# Substitutions in a nanobody against steroid delta-isomerase

Our target was a bacterial steroid delta-isomerase: MTDGASQGAMKAALQAYVDGINRGDAQAVIALFADDAVIEDPVGTPPKRGREIIDWFHQAVAMGAHLVPIGPPRGSHGNAAALAFIVTTDWEGERTSIHSLDTCLFDGMGKIVELKG

The starting binder was this nanobody: ELQLVESGGGLVQAGGSLTVSCAASGRTFSTFNMGWSRQAPGKERELVAVILIGGDTKYADTVKGRFTISRDNAKNTLYLQMNSLKPEDTAMYYCAALDKYFFSAFYWGQGTQVTVSG

Folding the sequences together gives this model.
Amino acid sequence: MTDGASQGAMKAALQAYVDGINRGDAQAVIALFADDAVIEDPVGTPPKRGREIIDWFHQAVAMGAHLVPIGPPRGSHGNAAALAFIVTTDWEGERTSIHSLDTCLFDGMGKIVELKG
Amino acid sequence: ELQLVESGGGLVQAGGSLTVSCAASGRTFSTFNMGWSRQAPGKERELVAVILIGGDTKYADTVKGRFTISRDNAKNTLYLQMNSLKPEDTAMYYCAALDKYFFSAFYWGQGTQVTVSG
Repeated sequence: MTDGASQGAMKAALQAYVDGINRGDAQAVIALFADDAVIEDPVGTPPKRGREIIDWFHQAVAMGAHLVPIGPPRGSHGNAAALAFIVTTDWEGERTSIHSLDTCLFDGMGKIVELKG
Repeated sequence: ELQLVESGGGLVQAGGSLTVSCAASGRTFSTFNMGWSRQAPGKERELVAVILIGGDTKYADTVKGRFTISRDNAKNTLYLQMNSLKPEDTAMYYCAALDKYFFSAFYWGQGTQVTVSG
């Protein structure tokens, strides 16, 4: 088998992404990413790299972001997987909900090299 | 890149009203959650109003009932109607495109000054 990350491994990583955000563990989420990973979220905005990715997840956790999956992670026969979810936050005593679809590409070590939302 | 240019600021007496506007160019405005932030001298920047892609609006407690955010996607323009203005509303007002996780901005305008006297 010369394939990169398996569908099962990619789906597990996306589940770990959700679980890490929801338990407030920014380091666990950051660890899912390759060192040279790129995050473009939303699509069409300047991509985040390195320290920008680290800071982004620490801020998301600090603000208490909560992810509610819409269905299970979806895999592919290649190195791509996706997850749909709702991001909820409480701001000024009111709950907000934002729908998101993230697509991820994985390297041969099972790390996320690209996330687009 | 999304480019944002605010306008409509000025000097207004306490109790008065003012509308500030934000013209967007470069990318499709309708694909962003948008907001207004303000920064008074010596204070941290404060997000005061948000309008989500779906049209839902939210407000900081300090401006609820007095401020109304709206958007016109056909004109790529964001608005903030400010009523019953108070001296503590004096600030530079910034239009912002907001992040889904924590309402922080990834695009900002240059700001428009609102000064409330009295």

Let's look at the site, numbering each chain sequentially rather than by an antibody scheme. The binder's CDR3 loop reached into a pocket where the target's Trp56 and Val87 accompanied two acids, Asp41 and Asp102. Flanking it were the target's Pro42 to Pro46 loop and a patch around Trp91. Computation, not experiment, told us whether each substitution helped, hurt or made no difference.

## Trial 1: Arg27 to Gln

Changing Arg27 to Gln in CDR1 left predicted affinity about level. Glutamine kept the hydrogen bond to the target's Gly44 backbone but lost arginine's packing there, which apparently mattered little. Arginine stayed.

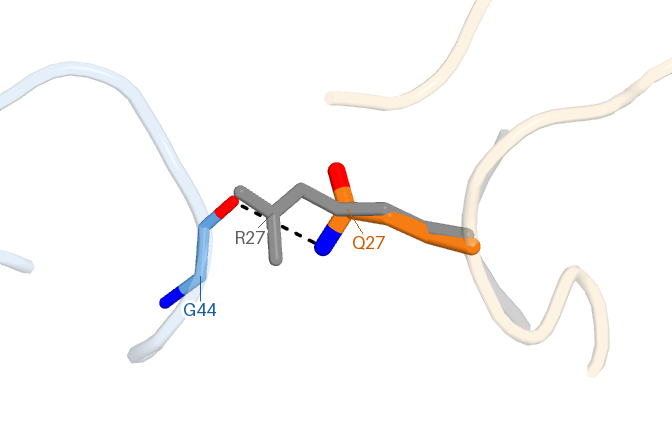
Arg27 to Gln beside target Gly44, with the old side chain gray, the new orange and target residues blue. Each close-up shows one of several predicted models, with close polar atoms joined by dashes; the text follows the consensus of the predictions, so the two can differ.

## Trial 2: Tyr107 to Trp

Tyr107 to Trp, in CDR3, scored about the same as the start and was set aside. Both rings lay against target Thr45 and Pro46, and losing tyrosine's hydrogen bond to the Gly44 backbone carried no evident net cost.

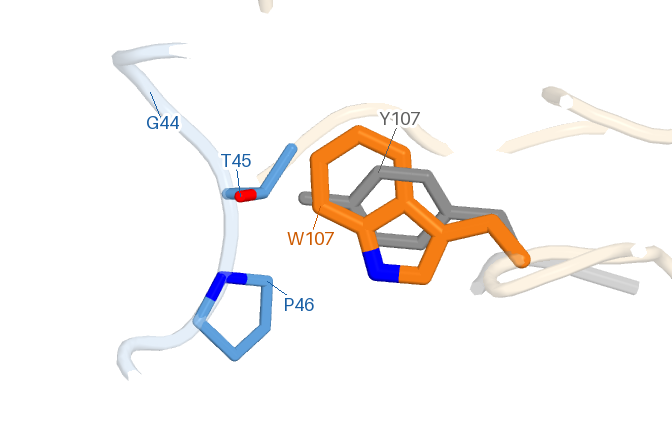
Tyr107 to Trp with target Gly44, Thr45 and Pro46.

## Trial 3: Phe103 to Ser

With Phe103 to Ser, also in CDR3, predicted affinity held steady. The ring had touched target Trp91 and Thr96; serine instead met Gln59 and hydrogen-bonded to Trp56, perhaps an even trade. The starting design remained.

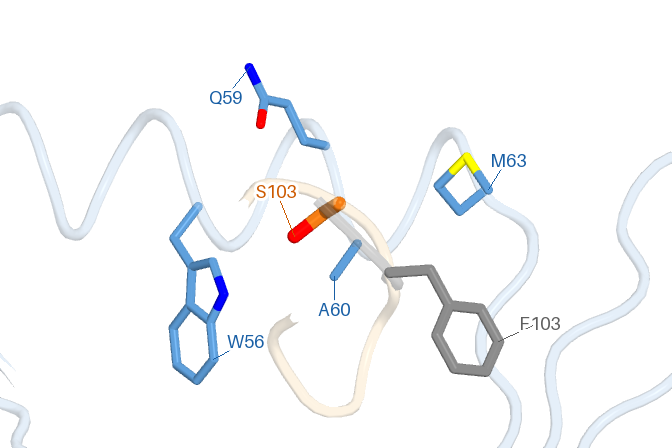
Phe103 to Ser near target Trp56 and Gln59, with the old binder overlaid on the new pose.

## Trial 4: Phe106 to Asp

The CDR3 substitution Phe106 to Asp scored above the start and was carried forward. Its own contacts don't explain why: it gave up packing against target Pro42 and Thr45 and put a negative charge near Glu52, another acid.

Elsewhere, binder Arg27 and Lys100 lost hydrogen bonds, but binder Leu2 gained a backbone hydrogen bond with target Gly44, and binder Phe102 reached target Trp91. The benefit may have come from that wider resettling.

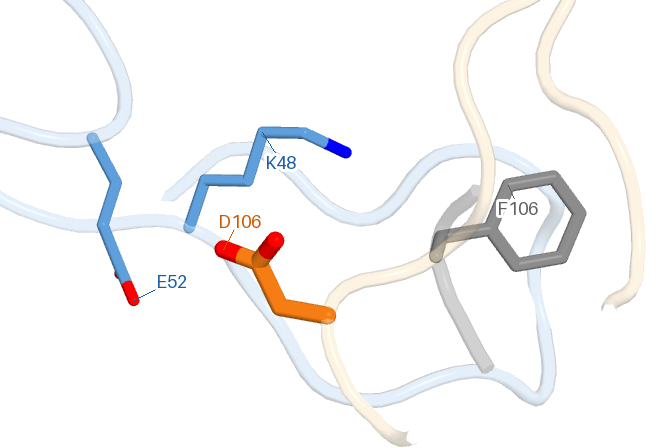
Phe106 to Asp near target Lys48 and Glu52, with the old binder overlaid on the new pose.

## Trial 5: Lys100 to Arg

When CDR3's Lys100 went to Arg, predicted affinity fell sharply. Lysine had formed salt bridges with target Asp41 and Asp102 while resting against Phe85, Val87 and Ser100. Arginine's broader tip may have fitted poorly, but the variant could not be placed reliably, so its contacts were uncertain. Lysine stayed.

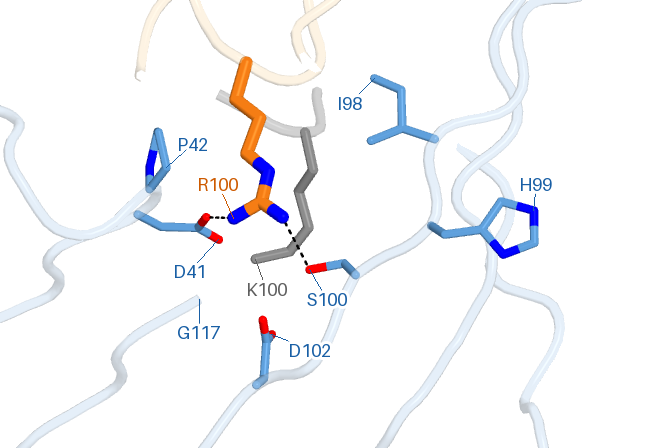
Lys100 to Arg with target Asp41, Ser100 and Asp102.

## Trial 6: Asp106 to Ile

Asp106 to Ile scored below the best design so far and was dropped. Isoleucine restored packing against target Pro42 and Thr45, while binder Leu2 lost its backbone bond to target Gly44. Filling this space possibly disturbed a more useful arrangement nearby.

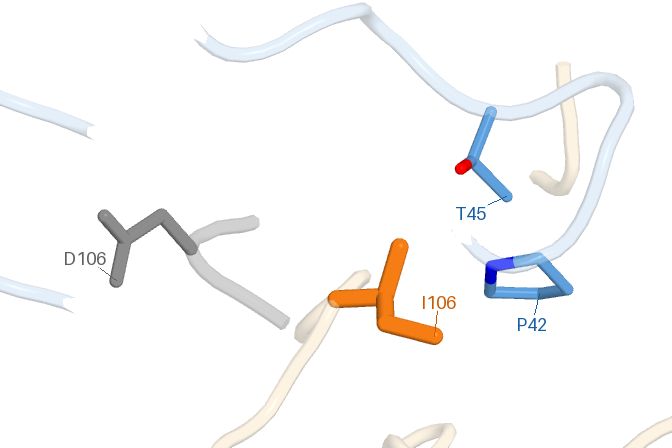
Asp106 to Ile near target Pro42 and Thr45, with the old binder overlaid on the new pose.

## Trial 7: Tyr107 to Met

Tyr107 to Met raised predicted affinity greatly and was kept. By now tyrosine touched only Pro46 on the target, whereas methionine reached Thr45 too. A flexible, nonpolar chain may have followed this loop better than a rigid ring. Contacts alone don't explain so large a gain, since tryptophan had touched the same residues in an earlier background without benefit.

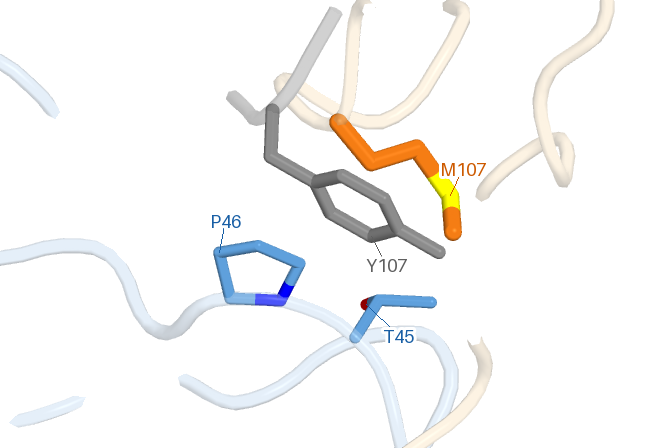
Tyr107 to Met with target Thr45 and Pro46.

## Trial 8: Lys100 to Arg and Phe102 to Thr

Together, Lys100 to Arg and Phe102 to Thr in CDR3 scored far below the best design so far, and neither was kept. Arginine retained the salt bridges and hydrogen-bonded to target Tyr17. Threonine touched target Gln59, abandoning phenylalanine's place against Trp91, Thr96 and Ile98. Lost aromatic packing may have hurt, but arginine alone had already done badly, so we cannot divide the blame.

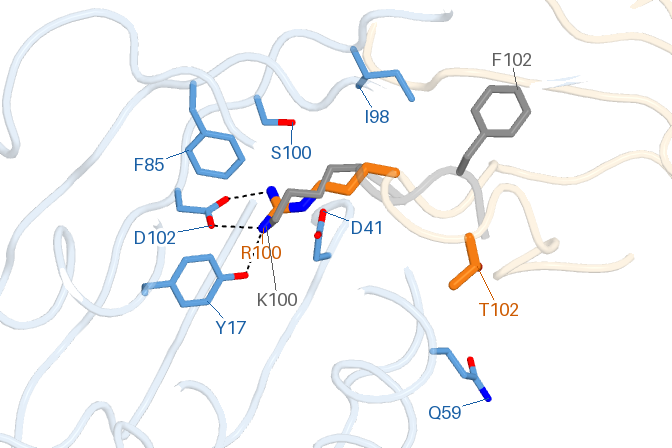
Lys100 to Arg and Phe102 to Thr with target Tyr17, Asp41, Gln59 and Asp102.

## Trial 9: Lys58 to Arg

Over in CDR2, Lys58 to Arg left predicted affinity essentially unchanged. Either residue could lean on target Trp91 and pair with Glu94. Arginine exchanged contact with target Thr96 for a hydrogen bond to the Arg95 backbone, and was not adopted.

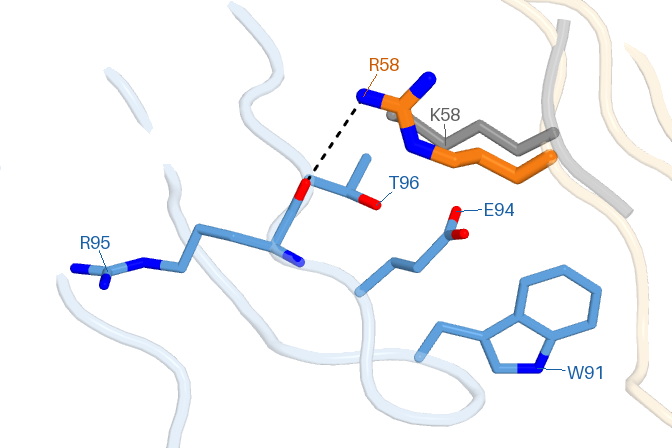
Lys58 to Arg with target Trp91, Glu94, Arg95 and Thr96.

## Trial 10: Arg27 to Phe

Arg27 to Phe lowered predicted affinity, so arginine remained. It had touched target Gly44, whereas phenylalanine found no lasting partner. Binder Leu2 also traded its backbone bond with that glycine for simple packing, another hint that the bond was useful.

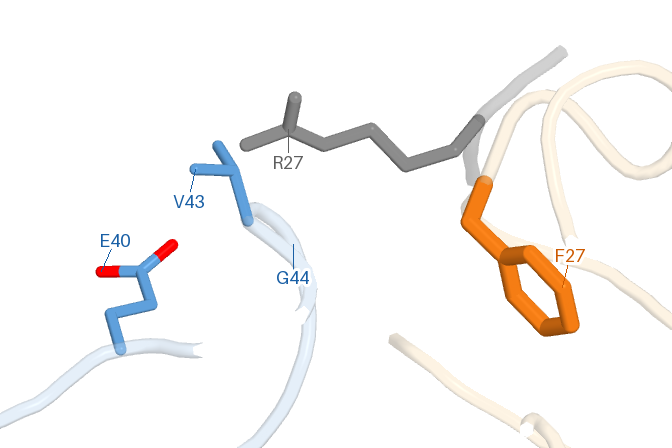
Arg27 to Phe with target Glu40, Val43 and Gly44.

## Trial 11: Lys58 to Asn and Lys100 to Ile

Combining Lys58 to Asn with Lys100 to Ile sent predicted affinity steeply down, and both were discarded. Isoleucine still touched target Phe85 and Val87 but could not pair with Asp41 or Asp102. Asparagine hydrogen-bonded to the target's Trp91 backbone, while target Glu94 lost its salt bridges to binder positions 58 and 64. Unpaired pocket acids were a plausible cause, though neither substitution was tested alone.

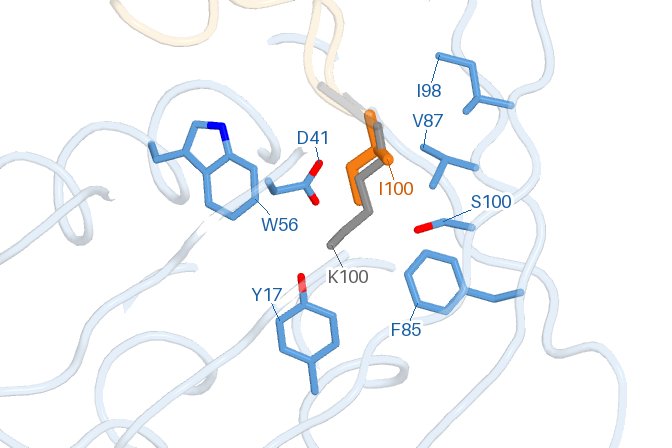
Lys100 to Ile with target Asp41, Phe85 and Val87.

## Trial 12: Lys58 to Tyr and Phe103 to Leu

Lys58 to Tyr with Phe103 to Leu scored above the best design so far, and both went forward. Tyrosine gave up the salt bridge but laid its ring against target Trp91, Glu94 and Thr96, a patch that may suit a broad, flat side chain.

Binder Phe103 had by now shifted onto the target's helix, touching Trp56, Gln59, Ala60 and Met63; leucine kept Gln59 and Met63. Binder Glu1 and Leu52 also reached target Pro46 and Ile98, respectively. We cannot credit either substitution separately.

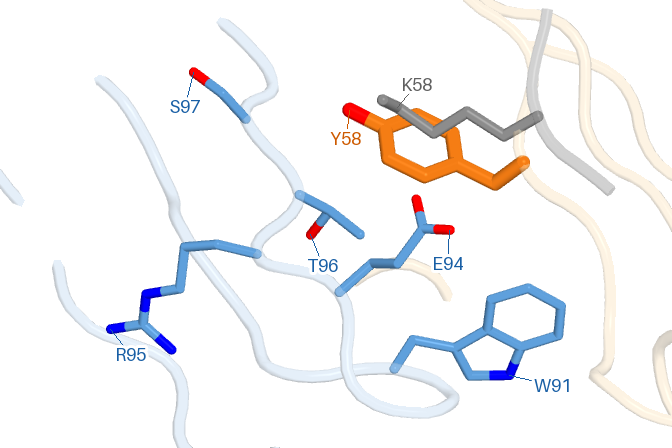
Lys58 to Tyr with target Trp91, Glu94 and Thr96.

## Trial 13: Leu103 to Pro and Asp106 to Glu

After Leu103 to Pro and Asp106 to Glu, predicted affinity fell a long way, and the pair was dropped. Proline kept contact with target Met63 but lost Gln59. Glutamate reached target Pro42 and Thr45 and even formed a salt bridge with Lys48. Either proline's constrained backbone or the longer acid might have displaced CDR3.

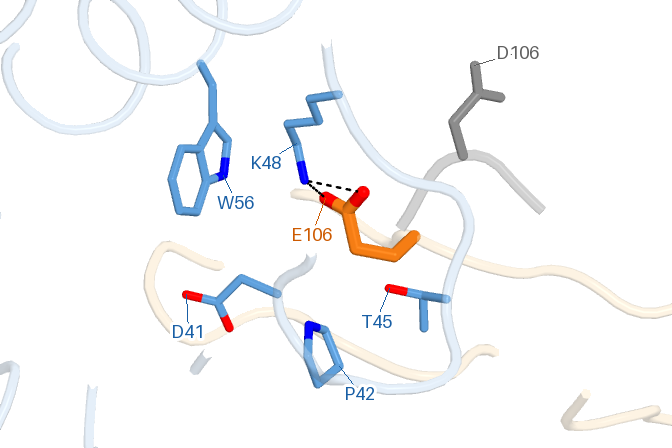
Asp106 to Glu with target Pro42, Thr45 and Lys48.

## Trial 14: Phe29 to Leu and Asp106 to Leu

Phe29 to Leu in CDR1, joined by Asp106 to Leu, scored far below the best design so far and went no further. Neither residue at position 29 engaged the target consistently. Leu106 settled against target Pro42 and Thr45, while binder Asp99 lost target Asp41 and binder Phe102 lost target Trp91, suggesting a disturbance along CDR3.

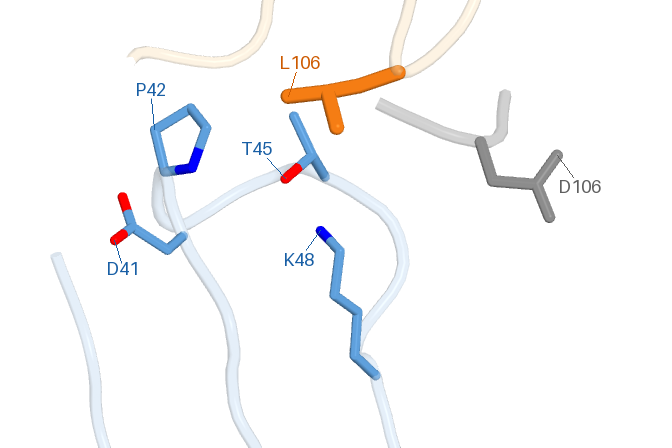
Asp106 to Leu with target Asp41, Pro42, Thr45 and Lys48.

## Trial 15: Asp106 to Phe

Returning Asp106 to Phe lowered predicted affinity, so aspartate stayed. The ring met target Thr45 and Pro46, but the backbone bond between binder Leu2 and target Gly44 disappeared, mirroring trial 4.

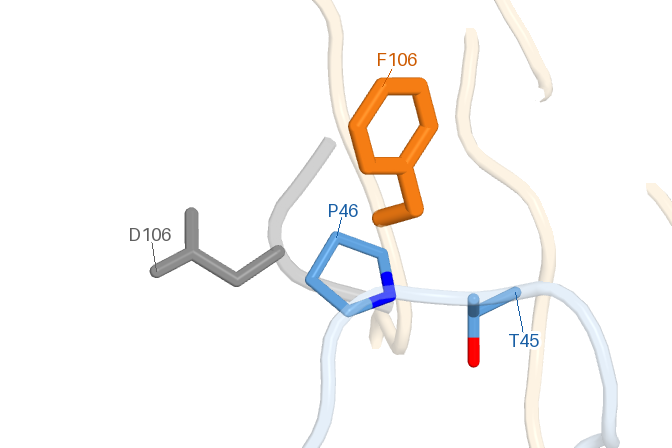
Asp106 to Phe with target Thr45 and Pro46.

## Trial 16: Asp106 to Leu

On its own, Asp106 to Leu scored far below the best design so far and was discarded. Leucine again met target Pro42 and Thr45, with the same losses along CDR3 as in trial 14. This substitution was therefore enough for a large fall without any change at position 29.

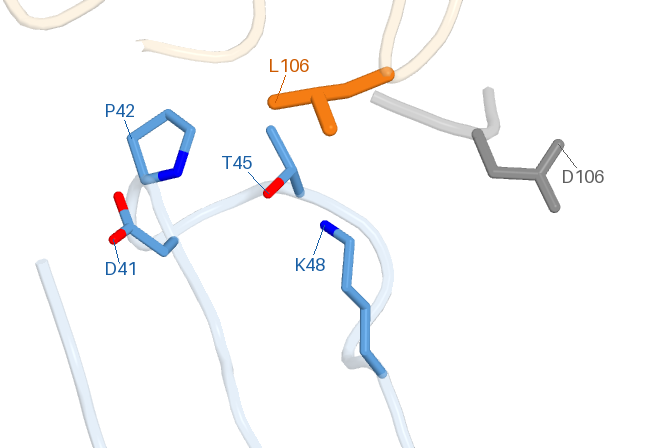
Asp106 to Leu beside target Asp41, Pro42, Thr45 and Lys48.

## Trial 17: Leu103 to Gln

Leu103 to Gln scored roughly level with the best design so far, and leucine was retained. Glutamine stayed against target Gln59 and replaced the Met63 contact with a hydrogen bond to the Trp56 backbone, apparently a fair exchange.

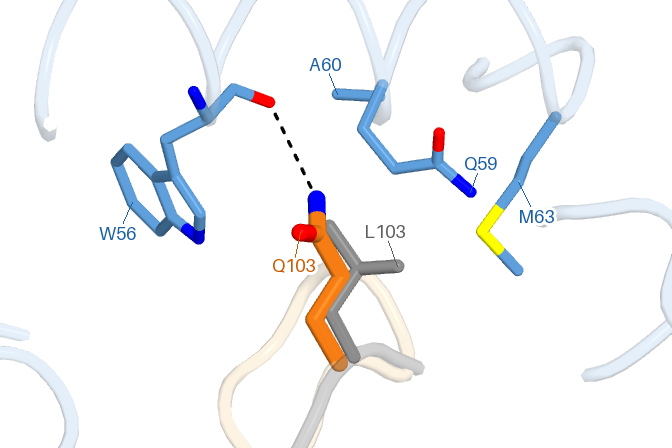
Leu103 to Gln with target Trp56, Gln59, Ala60 and Met63.

## Phe106 to Asp, Tyr107 to Met, Lys58 to Tyr and Phe103 to Leu together

The overall best design came from trial 12. It carried these four substitutions, scored far above the start and had a confidently predicted interface.

Its sequence was: ELQLVESGGGLVQAGGSLTVSCAASGRTFSTFNMGWSRQAPGKERELVAVILIGGDTYYADTVKGRFTISRDNAKNTLYLQMNSLKPEDTAMYYCAALDKYFLSADMWGQGTQVTVSG

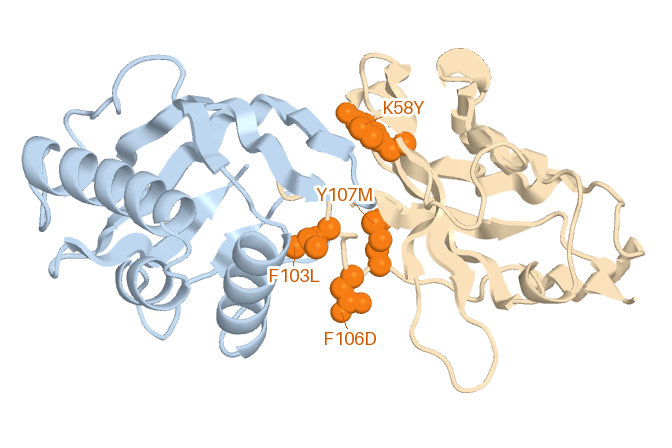
The whole final complex, with the target pale blue, the binder pale orange and side chains that differ from the start as orange spheres.

So what did this target want? In the pocket, the predictions favored lysine at binder position 100, a slender chain passing target Phe85 and Val87 to pair with Asp41 and Asp102. Around it, binder Asp99 and Tyr101 hydrogen-bonded to target Trp56 and Tyr17, though neither was varied, and binder Phe102 supplied aromatic packing.

On the binder's flanks, they favored flexible methionine at 107 and short aspartate at 106. Tyrosine at 58 with leucine at 103 was favored as a pair, although 103 also tolerated polar side chains.

They argued against arginine at binder position 100, phenylalanine at 27 and hydrophobic residues at 106. Isoleucine at 100, threonine at 102, proline at 103 and glutamate at 106 also fared poorly, but were seen only in pairs. Notice that every alternative to Asp106 touched target Thr45, and every design carrying one scored lower in its comparison: at that position, more contact did not mean higher predicted affinity.